# Fitting a nanobody to the loop and helix of a PemK/MazF toxin

This site asks a binder to cover a greasy patch while also accommodating the charged side chains and exposed backbone around it. It lies where a loop meets a helix on a type II toxin-antitoxin system PemK/MazF family toxin from *Photobacterium phosphoreum*.

Target: MVSKFDVVLVNLDPSVGKECQKTRPCVVVSPTDLNNKLGTVQIAPLMSAKRGWVFRPVVQNKVESEVAIDQIRAINKTRIIRNLGHLSAEDAEKVQVVLEAFYAR

Starting nanobody: QVQLQESGGGLVQPGGSLRLSCAASGTDPTLLLAGWYRQAPGKERELVASIYLNGRAKYAESVEGRFTISRDNVKNTLYLQMNSLKPEDTAMYYCRDIIRDSWGQGTQVTVSS

The two are predicted to dock like this:
């Protein structure tokens, strides 16, 4: 069971180009109902190096991190190593605001 | 990145008004969710008002009906109109980009006879 705004540790296989690689914490951004029905979830990686773009909200995950909304990808649930917790209500709101703005018409 | 600069603070009598401004600058000055916080001596910083890009606003109960937050998206500037000021409104007022957790340096508001 993986819920929207959970923080999960994910095994990110090497990808083509300059996308995030290796094991890292990610925020689950797909709706909980779909997560329960599908074999995949959508995640945004957490970046400790801050770039300061408005589409990368700052959240607390042990340390202050950016959520890379621009690097959302679908992953097979088998890539989830463990659940690390859940974003605070404040941080979840930040991510939701950016998701809505990033994908708005 | 974004930098924030407040202005408009000062000394005012009880019942008076002030208008604070917060100018956003930098390589990415867009504010998706931003707000005004205040901190009185010896107290924790508290949210006063917040505003979304589309203009929807939220207020602390203590200021609702007296303060109005607004924004000018062309100038990337936030405003806080403060009316019916009370001595308990005395504080350092800070602008914050809530999304990126970036703060201005603050502007002092003092309400005293």

Every structure here is modelled, and every verdict on binding is a prediction from those models, not a measurement. Numbering runs sequentially along each chain, with no antibody scheme.

At the start, the nanobody's CDR1 and CDR3 span the target loop around V54 and the helix carrying K94, V97 and V98, while CDR2 reaches target E93. Each step modifies the baseline, meaning the best design so far.

## The patch between loop and helix

Step 1 makes the swaps T30I, L32F and D101N. Binder T30 grazes target V54, L32 rests against V54, V98 and A101, and D101 touches V58 while sitting near the like charge of E64. The combination is predicted to boost binding and becomes the baseline. N101 keeps V58 and hydrogen-bonds to E64, F32 trades V98 for F55, and I30 still only grazes V54. Binder D28 loses touch with target W53. Relief of acid-acid repulsion is a plausible reason, but no swap is isolated here.

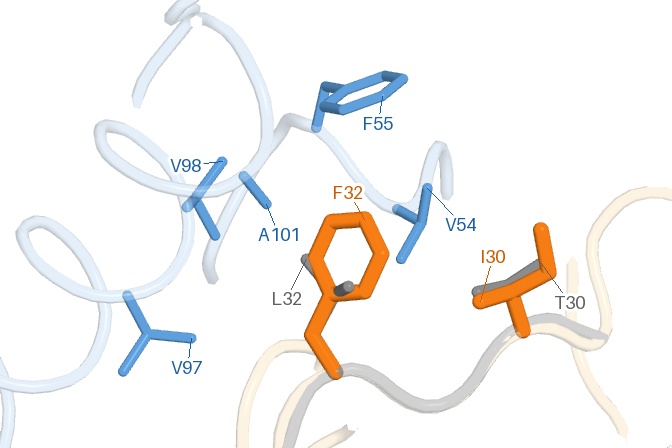
L32F and T30I near target V54, F55 and A101, with old side chains gray, new ones orange and target residues blue. Each close-up shows one of several predicted models, with close polar atoms joined by dashes; some don't hold up in repeat predictions, and the text doesn't count them.

Step 2 tries F32R, Y52R and I99D. Binder F32 covers target V54, F55 and A101, and Y52 hydrogen-bonds to E93 and touches V97. I99 nestles among target P57, K94, V97 and V98, its backbone hydrogen-bonded to that of V58. The calculation strongly disfavors the set and gives no reliable pose. Burying charges on a largely nonpolar surface is probably costly.

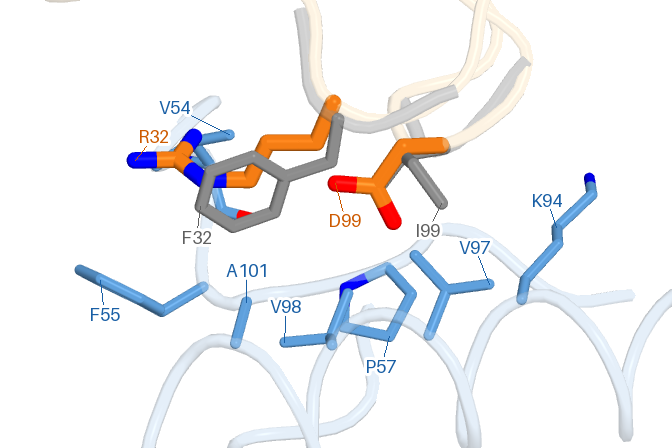
I99D and F32R, laid onto the earlier pose, near target V54, F55, P57 and V98.

Step 3 is L33Y, at a binder position that only brushes target V97. It comes out behind in the prediction. Tyrosine makes no more contact than leucine, binder F32 shifts from target F55 to V98, and binder Q1 loses its backbone hydrogen bond to target G52. The ring may disturb the fit without adding packing.

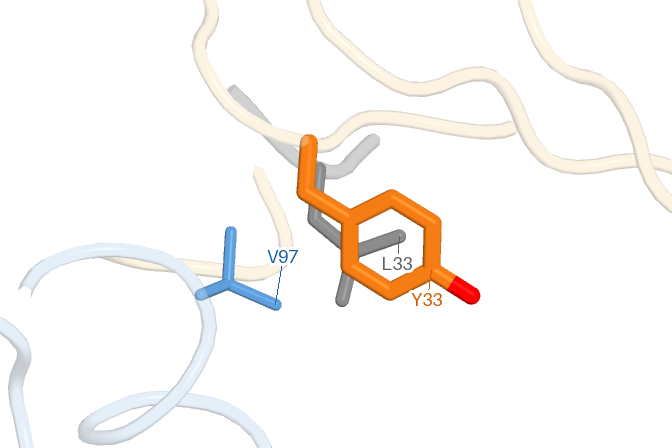
L33Y beside target V97.

## CDR3 along the target loop

Step 4 is R100H. The binder's arginine lies against target G52 and V54 and hydrogen-bonds to the G52 backbone. The swap is expected to reduce affinity. Histidine touches V54 and bonds to its backbone instead, while binder Q1 and D28 lose their hydrogen bonds to the loop and N101 leaves target V58. The shorter side chain seems to unsettle its neighbors.

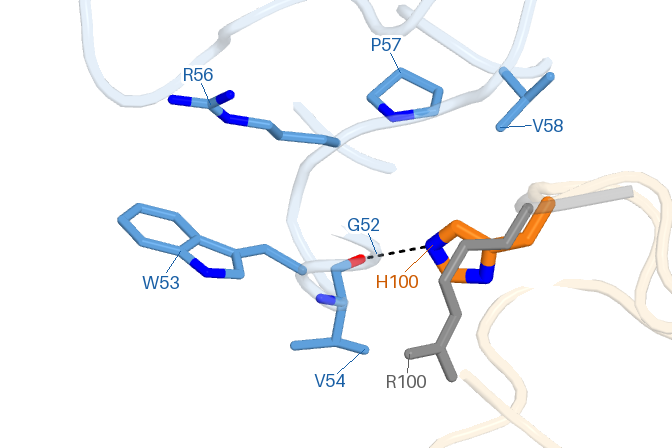
R100H beside target G52, W53 and V54.

Step 5 pairs R100H with N101T, replacing both that arginine and the amide that bonds to target E64. The pair is predicted to be strongly deleterious, and no dependable complex emerges. Threonine may be too short to reach E64, compounding the cost of histidine.

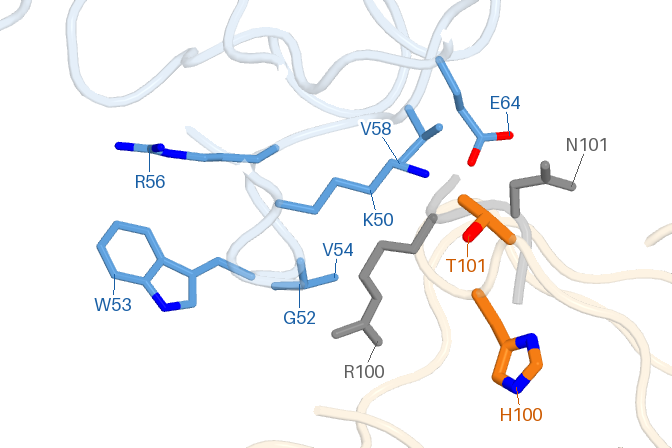
R100H and N101T, laid onto the earlier pose, near target G52, V54, V58 and E64.

Step 6 tries R100S at the same contact with target G52 and V54. It is predicted to diminish binding sharply, leaving the binder's placement uncertain. Serine can donate a hydrogen bond, but presumably lacks arginine's reach and packing surface.

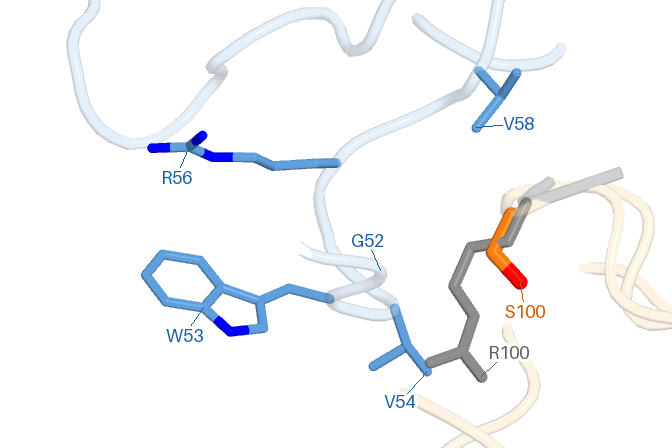
R100S near target G52 and V54.

## The central pocket and its neighbors

Step 7, I99Q, replaces the isoleucine enclosed by target P57, K94, V97 and V98. It falls far behind in the prediction. There is no trustworthy structure to inspect, but an amide here would likely give up water without finding good polar partners.

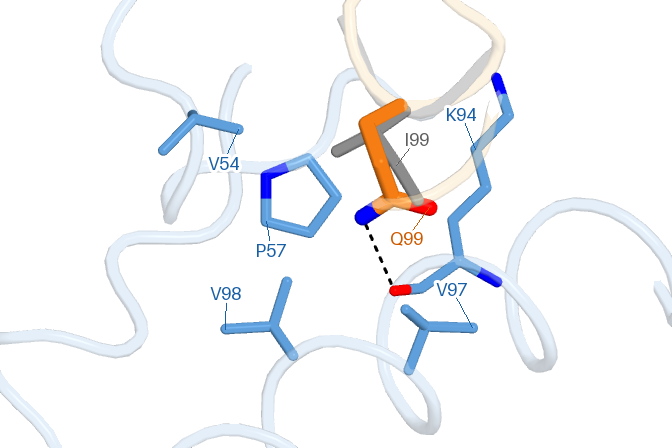
I99Q among target P57, K94, V97 and V98.

Step 8 combines Y52H and R100M, at binder residues that hydrogen-bond to target E93 and G52 respectively. The calculation heavily disfavors the pair and settles on no convincing pose. Methionine is long but cannot donate arginine's hydrogen bond, and histidine may fall short of E93. Either could contribute.

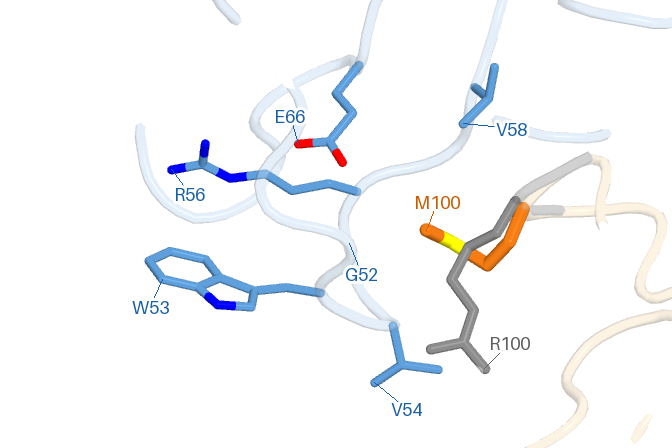
R100M near target G52, V54 and R56.

Step 9 makes L33I and I99L, changing the light touch on target V97 and the residue in the pocket beside it. Affinity is expected to drop steeply, and the complex cannot be modelled with confidence. Both swaps exchange isomers, which suggests that shape matters beyond hydrophobicity.

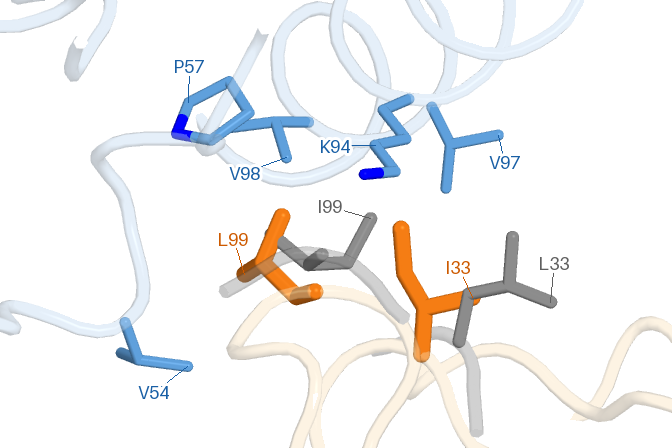
I99L and L33I near target P57, K94, V97 and V98.

## The helix face

Step 10 is L33W, again replacing the leucine that skims target V97. It is predicted to be beneficial and joins the baseline. W33 lies against target E93, K94 and V97. The broad indole probably spans a gap to the helix that leucine and tyrosine leave open, using the aliphatic stems of the charged residues as packing surface.

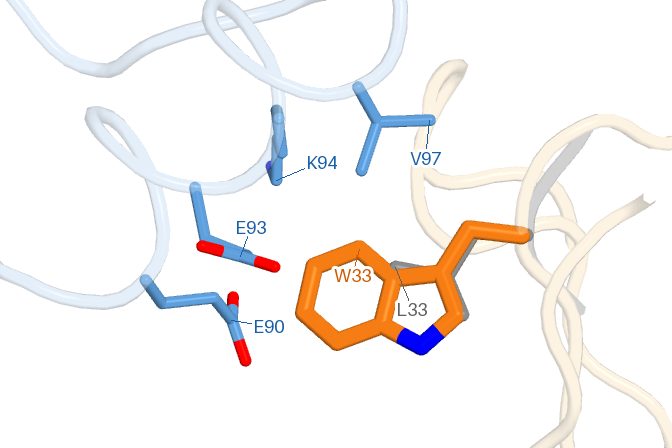
L33W beside target E90, E93, K94 and V97.

Step 11 tries I98M and I99V. Binder I98 leans on target K94, and I99 occupies the pocket. The pair is disfavored by the calculation. M98 hardly reaches K94, while V99 keeps target P57, V98 and the V58 backbone bond but loses K94 and V97. Thinner packing on the helix is the likely cost.

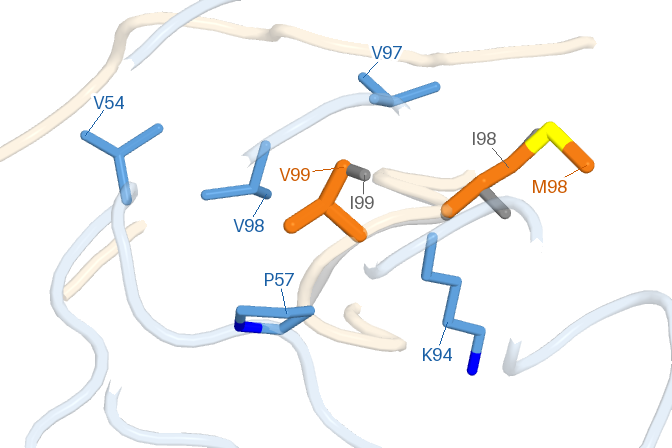
I99V and I98M near target P57, K94, V97 and V98.

Step 12 combines D28N, R96E and I98P. Binder D28 bonds to the backbone of target V54, R96 forms a salt bridge with E90 while lying near K94, and I98 touches K94. The set is predicted to diminish binding greatly, with no credible pose. E96 would face another acid, proline could distort CDR3, and asparagine may accept a hydrogen bond less well, but their shares cannot be separated.

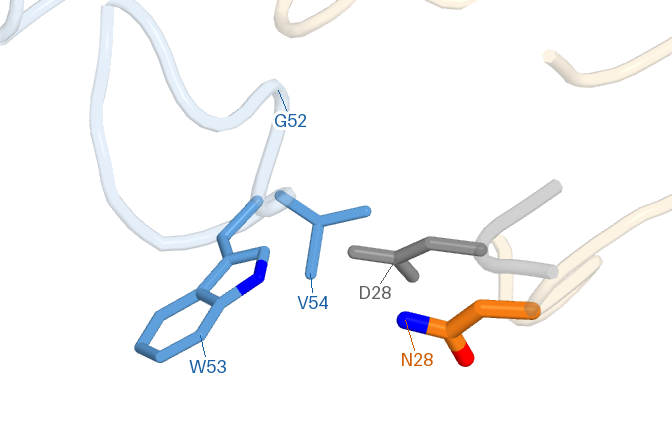
D28N beside target G52, W53 and V54.

## CDR1 and the nonpolar center

Step 13 makes D28E and F32L. Binder D28 touches target V54 and bonds to its backbone, and F32 covers V54, F55 and A101. The pair comes out ahead in the prediction and becomes the baseline. L32 meets the same residues as phenylalanine, while E28 keeps its hold on V54 and adds target W53. The extra methylene plausibly supplies that reach.

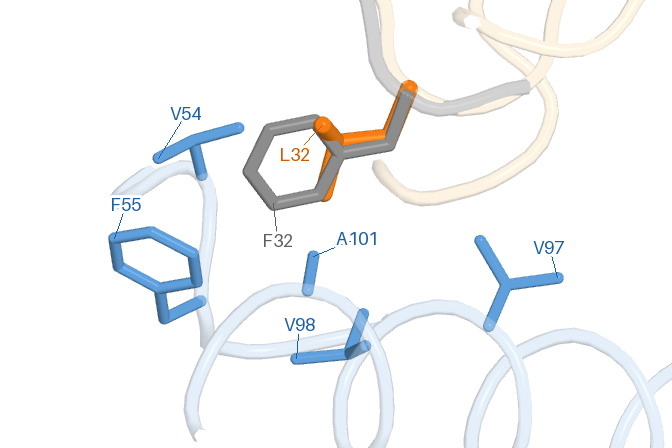
F32L near target V54, F55 and A101.

Step 14 tests I99L alone, in the pocket formed by target P57, K94, V97 and V98. It is expected to reduce affinity severely. Leucine retains only K94 and V98, and the backbone bond to V58 disappears. Binder Q1 also loses target G52, W33 loses K94, and R96 loses its salt bridge to E90. Moving the side chain's branch point apparently changes how the whole binder sits, which could explain much of step 9.

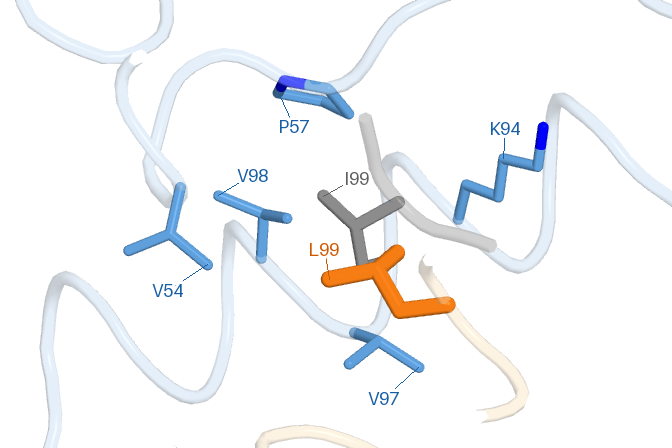
I99L among target P57, K94, V97 and V98.

Step 15 is L32F, where leucine touches target V54, F55 and A101. It is predicted to be neutral, so the baseline keeps leucine. Phenylalanine has the same partners, and either seems to cover the patch adequately. That points to D28E as the source of the gain in step 13.

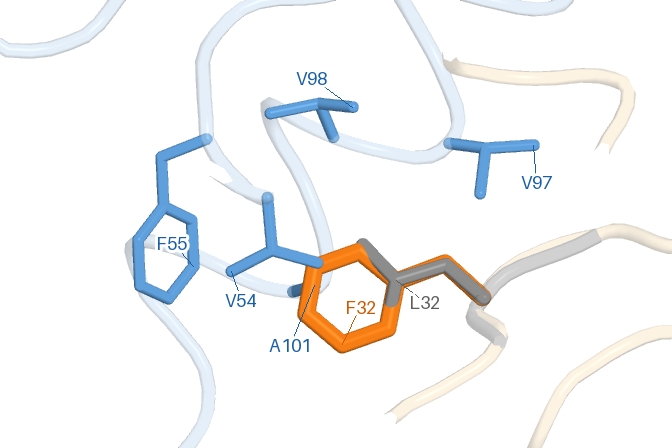
L32F near target V54, F55 and A101.

Step 16 combines L32I, Y52K and I98V. Binder L32 covers that same patch, Y52 meets target E93 and V97, and I98 rests on K94. The variant comes out far behind in the prediction. K52 forms a salt bridge with E93 and keeps V97, and binder V98 still touches K94, but I32 loses target F55 and Q1 loses its bond to G52. These modest changes do not fully explain so large a drop.

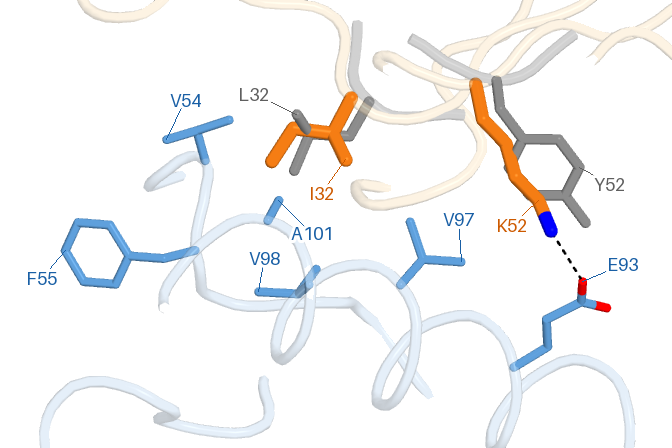
L32I and Y52K near target V54, F55, E93 and V97.

## The interface as a whole

The best design is the baseline from step 13, carrying D28E, T30I, L33W and D101N. It is predicted to bind far better than the starting nanobody, and its interface is modelled with confidence.

Final nanobody: QVQLQESGGGLVQPGGSLRLSCAASGTEPILLWAGWYRQAPGKERELVASIYLNGRAKYAESVEGRFTISRDNVKNTLYLQMNSLKPEDTAMYYCRDIIRNSWGQGTQVTVSS

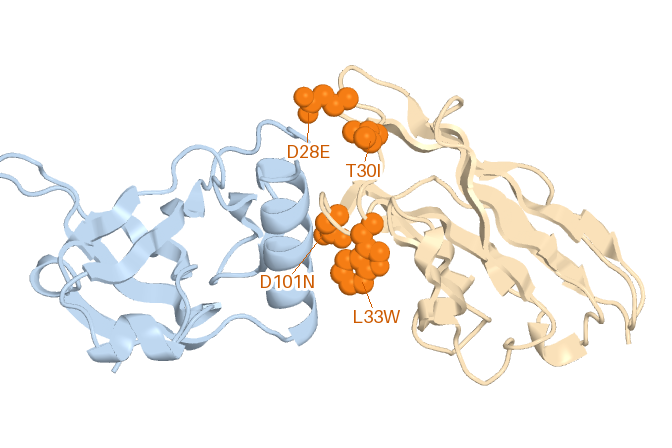
The final complex, with the target pale blue, the binder pale orange and side chains that differ from the start as orange spheres.

The predictions favor a binder anchored by CDR3, with isoleucine at 99 fitting between loop and helix and arginine at 100 reaching the backbone of target G52. Every variant that replaces either falls behind. In CDR1, they favor tryptophan at 33 against the helix, glutamate at 28 against target W53 and V54, and leucine or phenylalanine at 32. A neutral amide at 101, facing target E64, and isoleucine at 30 belong to the favored design, though neither is tested alone.

The calculations also support keeping binder Y52, R96 and I98 along the helix, with the caveat that these change only in combinations. They disfavor charge in the nonpolar center, a polar or differently branched residue at 99, and shorter side chains at 100. Loss of the backbone bond between binder Q1 and target G52 recurs among the disfavored models, so it is a useful warning that a local swap may have shifted the wider fit.